Nanobody mutations against a START-like domain-containing protein from Cytophagaceae

Target sequence: MPANNFEFEYEVKASPKVLYPYLSTASGLQQWFADKVTVPNASTFHFYWDDENHPAVLIQSKLNKFVRFEFLNPKDETSKGFIELKLEVSELSNTTYLKVTDSASTFKSDDDAAELWDYLCDKLKEIVGS

Starting nanobody, numbered sequentially rather than by an antibody scheme: QVQLQESGGGLVQPGGSLRLSCSASGSISSIFLMGWYRQALGKQRELVANIDRKGDTFYIDSVKGRFTISRDNAKNMVYLQMNSLKPEDTAVYFCNAYKYDDDDPGDVYQYWGQGTQVTVSS

Here is the predicted structure of the unmutated complex.
């Protein structure tokens, strides 16, 4: 199946060091990204939305820079695609941006994808802005 | 219970090409993602490219258009064709595989090869 790549960018009023644990840990991700997050072994994350388990692996990361999760399809023993969460600081404004790339989710339109990611990132902004 | 063996590394001039090979053996039926990571001296290991069971590929930006990952359906082999090599591609290249757990299909395990040195030198 061809991947749908959705890309979004959000200004976040927190440093990469403050933000990174919210991208890279079960406890951090559970506060904004998923309803529940568990790490059953060293390689596996389980993300729960609406009591449904969405297993993933953290296939790449760089401290204070990014994480990339490959989402899994155990029934077919395949992969659904990835979500990458990347932190960049603008040298001109000294502003931190969260860049989202989502090729694991299926949306009928860019508007539906934007609505989900706007909602999730608003939650993250509330956590780190307060 | 998965063994990965790399080959094809070596010394090459800038602009040259190398083809890395990785063979997988053992309990390989539930491998769903294979790929290549590299580690330059003094740096963290980074993903280069991967390919899933369906043949879908991913590449990091620094290698797009120069490297091609592929698989051989008959031999349980994964290849990395590296063209237009640059000094910054110098690293130990590791084959990597993710396998679904036989008993708990929401869980995965990761396996690594021993690595093969690629050196791009003027």

Every structure and outcome here is computed, and none rests on a binding measurement.

Candidate 1. The binder receives Ser30Ile in CDR1, Asp56Glu in CDR2 and Pro105Leu in CDR3. Ser30 hydrogen-bonds to target Glu77, while Asp56 and Pro105 only graze target Met1 and Pro74, respectively. The candidate comes out behind the starting design in the prediction, with no reliable pose. Isoleucine cannot supply serine's hydrogen bond, which may matter, but the mutations cannot be judged separately.

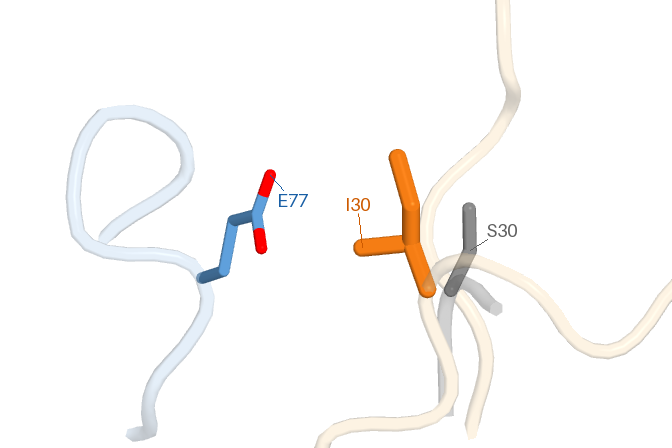
Ser30Ile beside target Glu77, with the old side chain gray, the new one orange and target residues blue. Each close-up shows one of several predicted models, with close polar atoms joined by dashes; the discussion ignores those that don't recur across predictions.

Candidate 2. Asn50Tyr and Phe58Asp both alter CDR2, where Asn50 just reaches target Ile59 and Phe58 rests against target Arg68. The modelled interface improves, and this becomes the running best. Tyr50 packs against target Ile59 and Glu70 and hydrogen-bonds to the latter, while Asp58 forms a salt bridge with Arg68. Better filling and charge pairing probably both help.

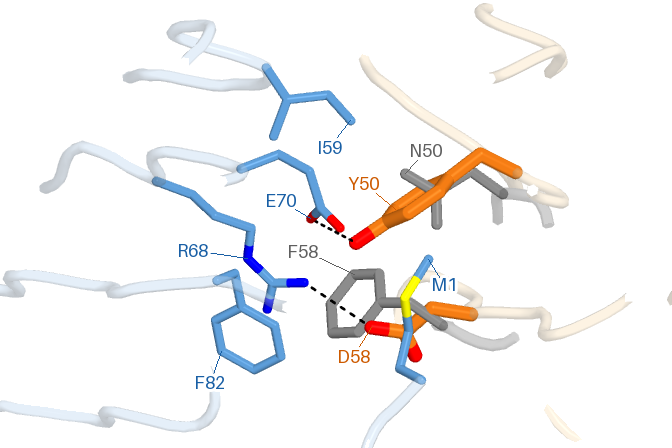
Asn50Tyr and Phe58Asp with target Ile59, Arg68, Glu70 and Phe82.

Candidate 3. Leu33Ile changes a CDR1 residue that brushes target Ile59 and Glu70, and Tyr98Arg replaces a CDR3 ring lying on target Val57. The pair is computed to be highly unfavorable, and no dependable pose emerges. A charge on this hydrophobic strand surface is a plausible cause, though Ile33 may contribute.

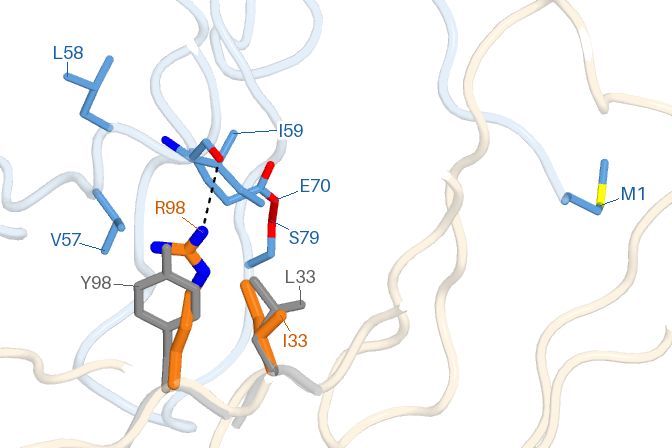
Tyr98Arg and Leu33Ile with target Val57, Ile59 and Glu70.

Candidate 4. Tyr100Ser and Pro105Asp fall in CDR3. Tyr100 packs against target Leu72, Pro74 and Glu77 and hydrogen-bonds to the backbone of Asn73 and Thr78; Pro105 skims target Pro74. These mutations are predicted to destabilize the complex severely, leaving its arrangement uncertain. Serine is probably too small to cover this patch, and losing proline may loosen the loop.

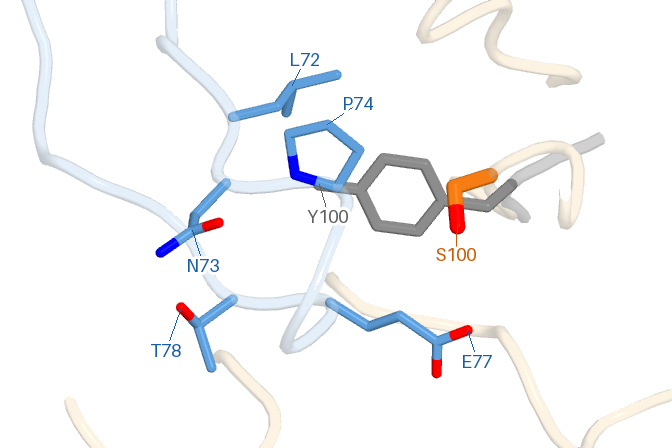
Tyr100Ser with target Leu72, Asn73, Pro74, Glu77 and Thr78.

Candidate 5. Gly106Asp adds a side chain to a CDR3 residue whose backbone hydrogen-bonds to target His46. It is predicted to strengthen binding and joins the running best. Asp106 keeps that bond, hydrogen-bonds to target Asn53 and packs against Pro55. Elsewhere, binder Phe32 gains contact with target Ser79, and binder Val108 with target Leu72. The side chain seems to occupy space that glycine leaves empty.

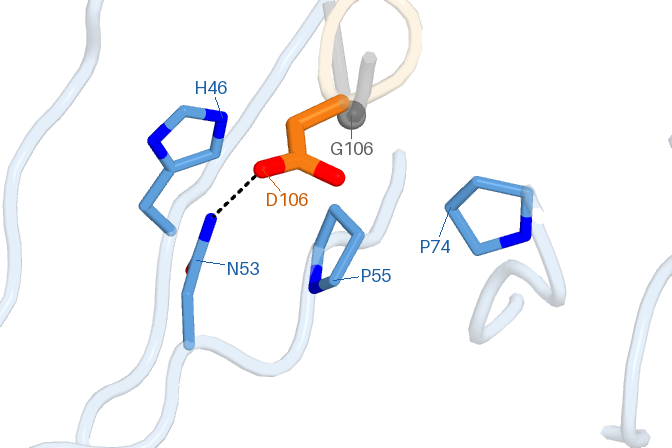
Gly106Asp with target His46, Asn53, Pro55 and Pro74.

Candidate 6. Tyr50Asp replaces the CDR2 ring that packs against target Ile59 and Glu70 and now hydrogen-bonds to both Arg68 and Glu70. The modelled interface deteriorates sharply, with no trustworthy pose. This lone mutation shows that position 50 matters, probably because aspartate gives up the packing and brings a like charge near Glu70.

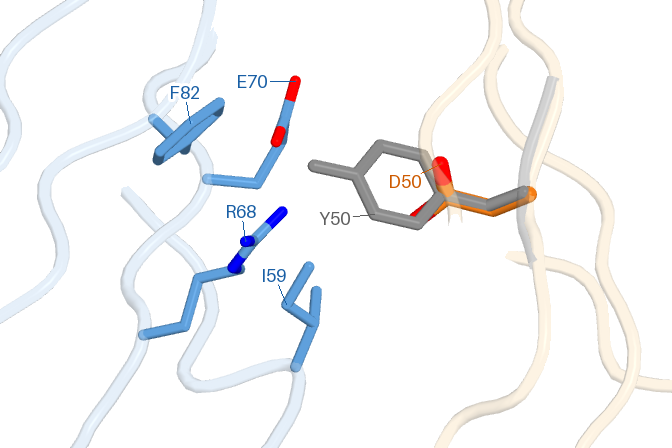
Tyr50Asp laid onto the earlier design's pose, with target Ile59, Arg68 and Glu70.

Candidate 7. Tyr50Trp, Arg53Gln and Asp58Ser come together in CDR2. Tyr50 has the contacts just described, Arg53 engages target Glu77 through a salt bridge and a bond to its backbone while resting on Thr78, and Asp58 pairs with target Arg68. The candidate comes out far behind in the prediction and cannot be placed with confidence. The neutral replacements cannot form salt bridges, and tryptophan lacks tyrosine's hydroxyl; any of these losses could be responsible.

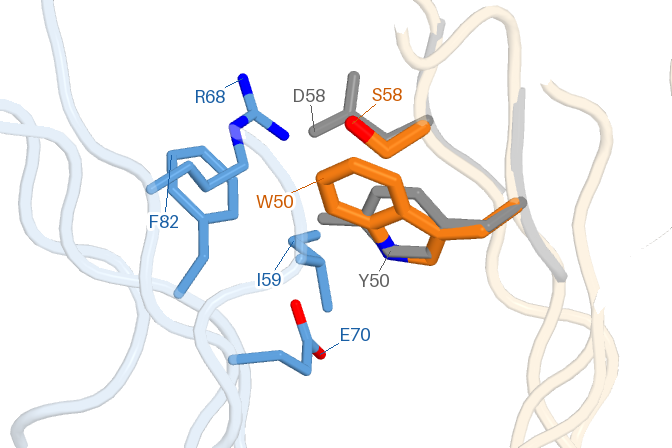
Tyr50Trp and Asp58Ser laid onto the earlier design's pose, with target Ile59, Arg68, Glu70 and Phe82.

Candidate 8. Tyr50Asn and Asp58Tyr replace the binder's ring on target Ile59 and Glu70 and its acidic partner for target Arg68. Binding is predicted to weaken greatly. Asn50 hardly reaches Ile59, and Tyr58 lies against Arg68 without a salt bridge. This nearly reverses candidate 2 and supports the value of its pair of mutations.

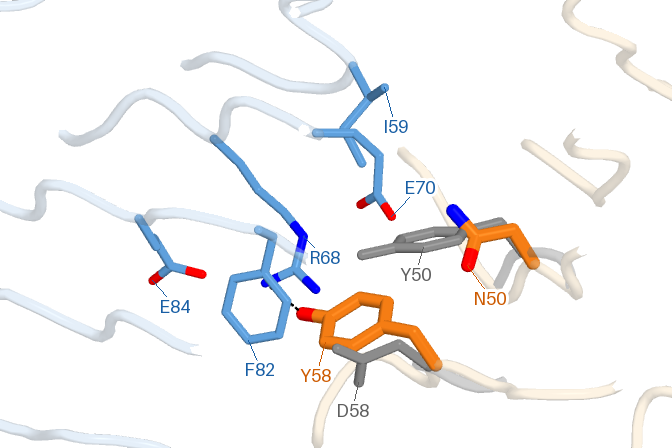
Tyr50Asn and Asp58Tyr with target Ile59, Arg68, Glu70 and Phe82.

Candidate 9. The mutations are Asp58Glu, Tyr100Met and, in CDR3, Gln110Lys. Asp58 pairs with target Arg68, Tyr100 covers target Leu72, Pro74 and Glu77 while bonding to nearby backbone, and Gln110 grazes target Ser43. The set is computed to be favorable and is carried forward. Glu58 keeps the salt bridge and reaches target Phe82, Met100 retains the packing without the hydrogen bonds, and Lys110 remains peripheral. Binder Phe32 trades target Ser79 for Val57 and Glu77, and binder Leu33 settles against target Glu70. The source of the gain is unresolved, but bulk at position 100 appears more necessary than a hydroxyl.

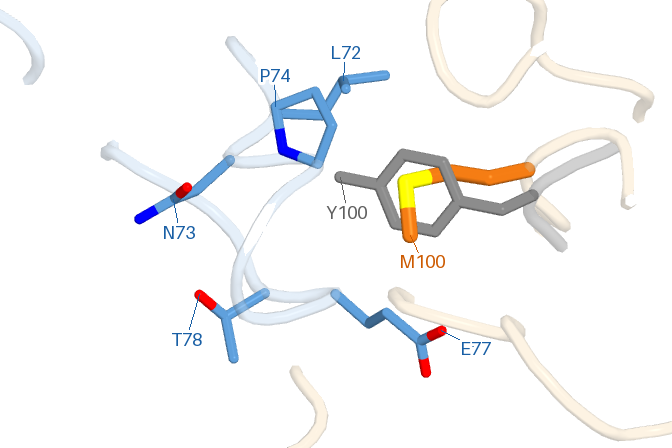
Tyr100Met with target Leu72, Asn73, Pro74, Glu77 and Thr78.

Candidate 10. Asp107Gly and Lys110Glu alter CDR3, where Asp107 hydrogen-bonds to target His46 and Lys110 lightly touches target Ser43. The complex is predicted to be strongly destabilized and has no convincing pose. Glycine removes the bonding side chain and may make the loop too flexible, although the charge reversal could also hurt.

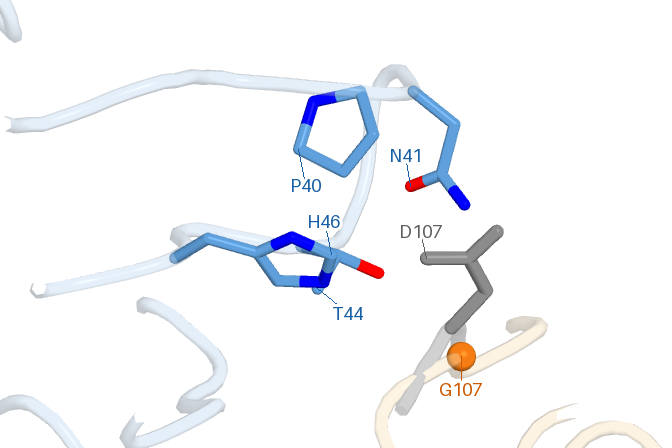
Asp107Gly laid onto the earlier design's pose, with target Pro40, Asn41, Thr44 and His46.

Candidate 11. Asp106Val replaces the binder side chain that bonds to target Asn53 and packs against Pro55. The prediction is essentially unchanged, and the running best keeps aspartate. Val106 preserves the backbone bond to target His46 and packs against His46, Pro55 and Pro74, while binder Phe32 loses target Val57. Added packing may offset the lost Asn53 bond, so a charge seems unnecessary here.

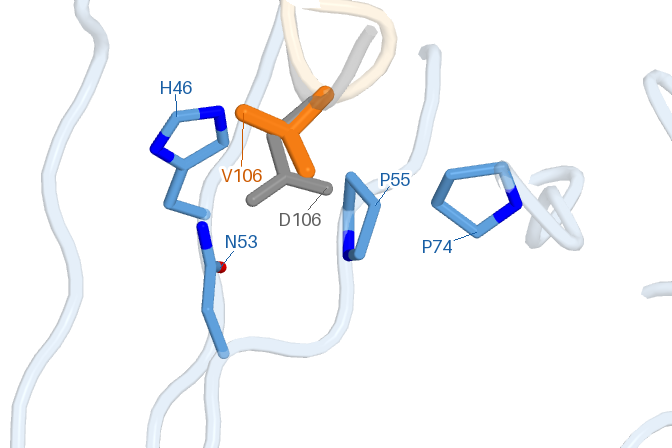
Asp106Val with target His46, Asn53, Pro55 and Pro74.

Candidate 12. Leu33Asn and Asp106Arg change binder residues that contact, respectively, target Glu70 and target His46, Asn53 and Pro55. The result is computed to be very unfavorable, and no pose is well supported. Arginine may be too long for a site that accepts compact residues, or asparagine may give up useful packing.

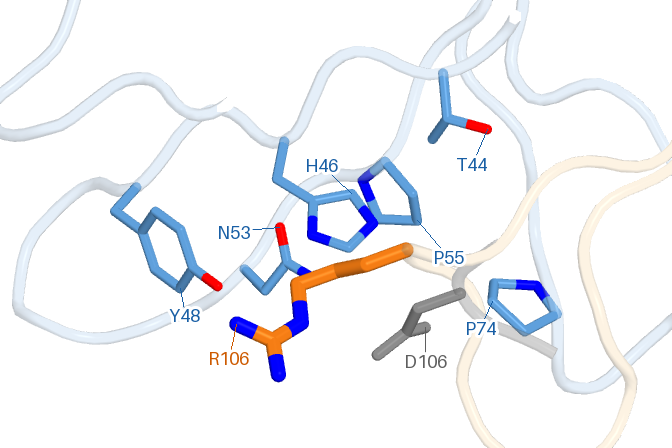
Asp106Arg laid onto the earlier design's pose, with target His46, Asn53, Pro55 and Pro74.

Candidate 13. Asp52Asn and Asp56Val in CDR2 accompany Asp106Ser. Asp52 rests on target Ser79, Asp56 has no lasting partner, and Asp106 contacts target His46, Asn53 and Pro55. The combination is predicted to stabilize the complex and becomes the running best. Asn52 hydrogen-bonds to target Thr78 and Ser79, Val56 makes no steady contact, and Ser106 keeps His46 and Pro55 but not Asn53. Binder Lys54 gains a salt bridge to target Asp76, and the backbone of binder Arg53 bonds to Thr78. Binder Ser30 loses target Glu77, and binder Phe32 shifts from target Val57 and Glu77 back to Ser79. Shedding negative charge may let CDR2 settle against this acidic stretch, though no mutation is isolated.

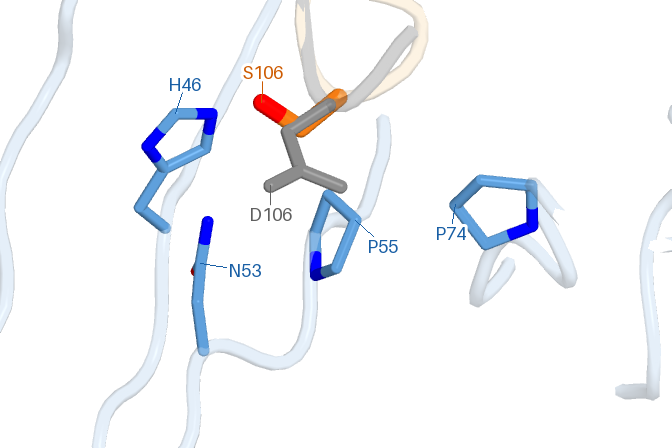
Asp106Ser with target His46, Asn53, Pro55 and Pro74.

Candidate 14. Asn52Gln, Lys54Ser and Ser106Thr replace the binder's partners for target Thr78 and Ser79, for Asp76 and Thr78, and for His46 and Pro55, respectively. The modelled interface deteriorates. Gln52 bonds to target Glu70 instead and merely packs against Ser79, Ser54 has no stable partner, and Thr106 keeps serine's contacts while adding target Pro74. Binder Arg53 loses target Thr78, and framework Gln44 loses its bond to the backbone of target Ser61. Since valine is tolerated at position 106, the CDR2 changes are the likelier cause.

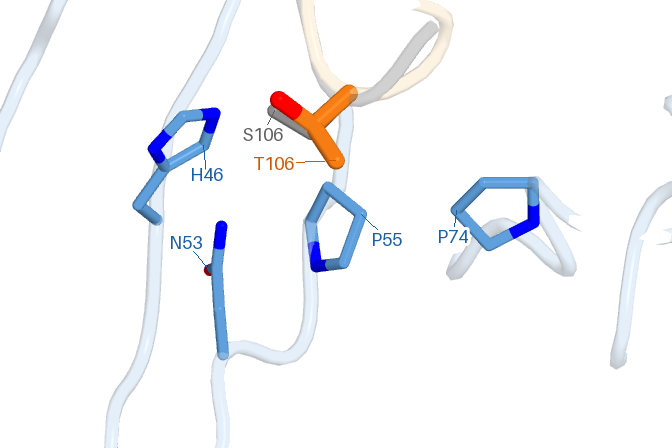
Ser106Thr with target His46, Asn53, Pro55 and Pro74.

Candidate 15. Asn52Thr, Arg53His and Lys54Tyr change the CDR2 segment that hydrogen-bonds to target Thr78 and Ser79 and forms salt bridges with Glu77 and Asp76. This is predicted to weaken binding substantially. Thr52 only brushes Ser79, His53 holds no steady contact, and Tyr54 simply rests on Thr78. Binder Ser30 regains target Glu77 and binder Leu33 packs against target Glu70, but these apparently cannot make up for the lost polar network.

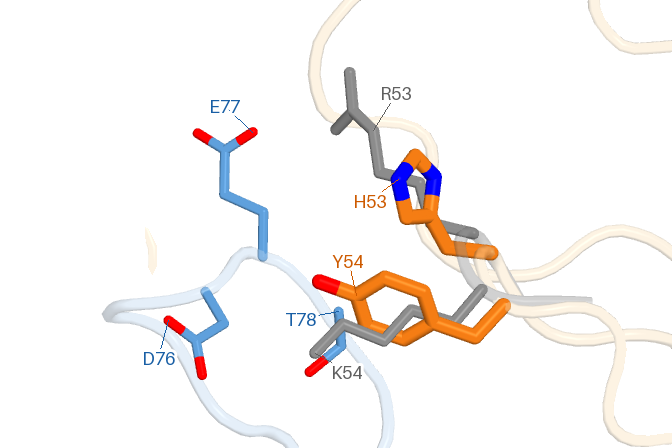
Arg53His and Lys54Tyr with target Asp76, Glu77 and Thr78.

Candidate 13 is the best design overall and comes out far ahead of the start, with a confidently predicted interface. It carries Asn50Tyr, Asp52Asn, Asp56Val, Phe58Glu, Tyr100Met, Gly106Ser and Gln110Lys.

Final sequence: QVQLQESGGGLVQPGGSLRLSCSASGSISSIFLMGWYRQALGKQRELVAYINRKGVTEYIDSVKGRFTISRDNAKNMVYLQMNSLKPEDTAVYFCNAYKMDDDDPSDVYKYWGQGTQVTVSS

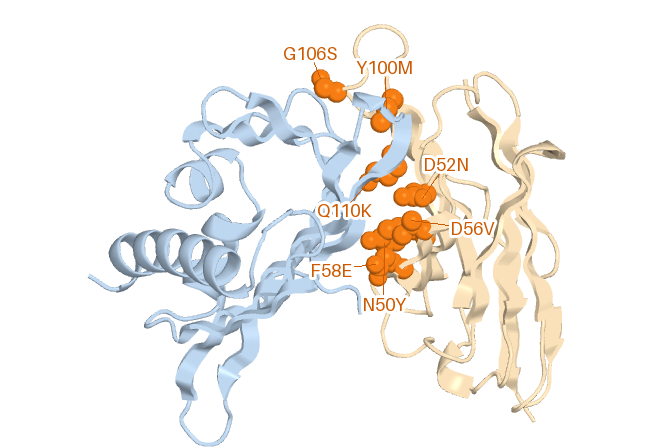
The whole final complex, with the target pale blue, the binder pale orange and side chains that differ from the start as orange spheres.

In CDR2, the predictions favor tyrosine at binder position 50, against target Ile59, Arg68 and Glu70. They favor Asn52, Arg53 and Lys54, as a group, along the target's Asp76 to Ser79 stretch. An acidic residue suits binder position 58, although in the final model it packs against target Phe82 without a clear salt bridge to Arg68.

In CDR3, they favor large, uncharged side chains at 98 and 100, covering target Val57 and Ile59, and Leu72 and Pro74, respectively. Position 106 accepts a compact aspartate, valine or serine beside target Pro55, and Asp107 supplies a hydrogen bond to target His46. Binder Phe32, Val108 and framework Tyr37, Gln44 and Leu47 add packing or backbone hydrogen bonds, but go untested by mutation.

The clearest change to avoid is aspartate at binder position 50. On the evidence of combined mutations only, the predictions also discourage arginine at 98 or 106, serine at 100, glycine at 107 and removal of the CDR2 charges that face the target.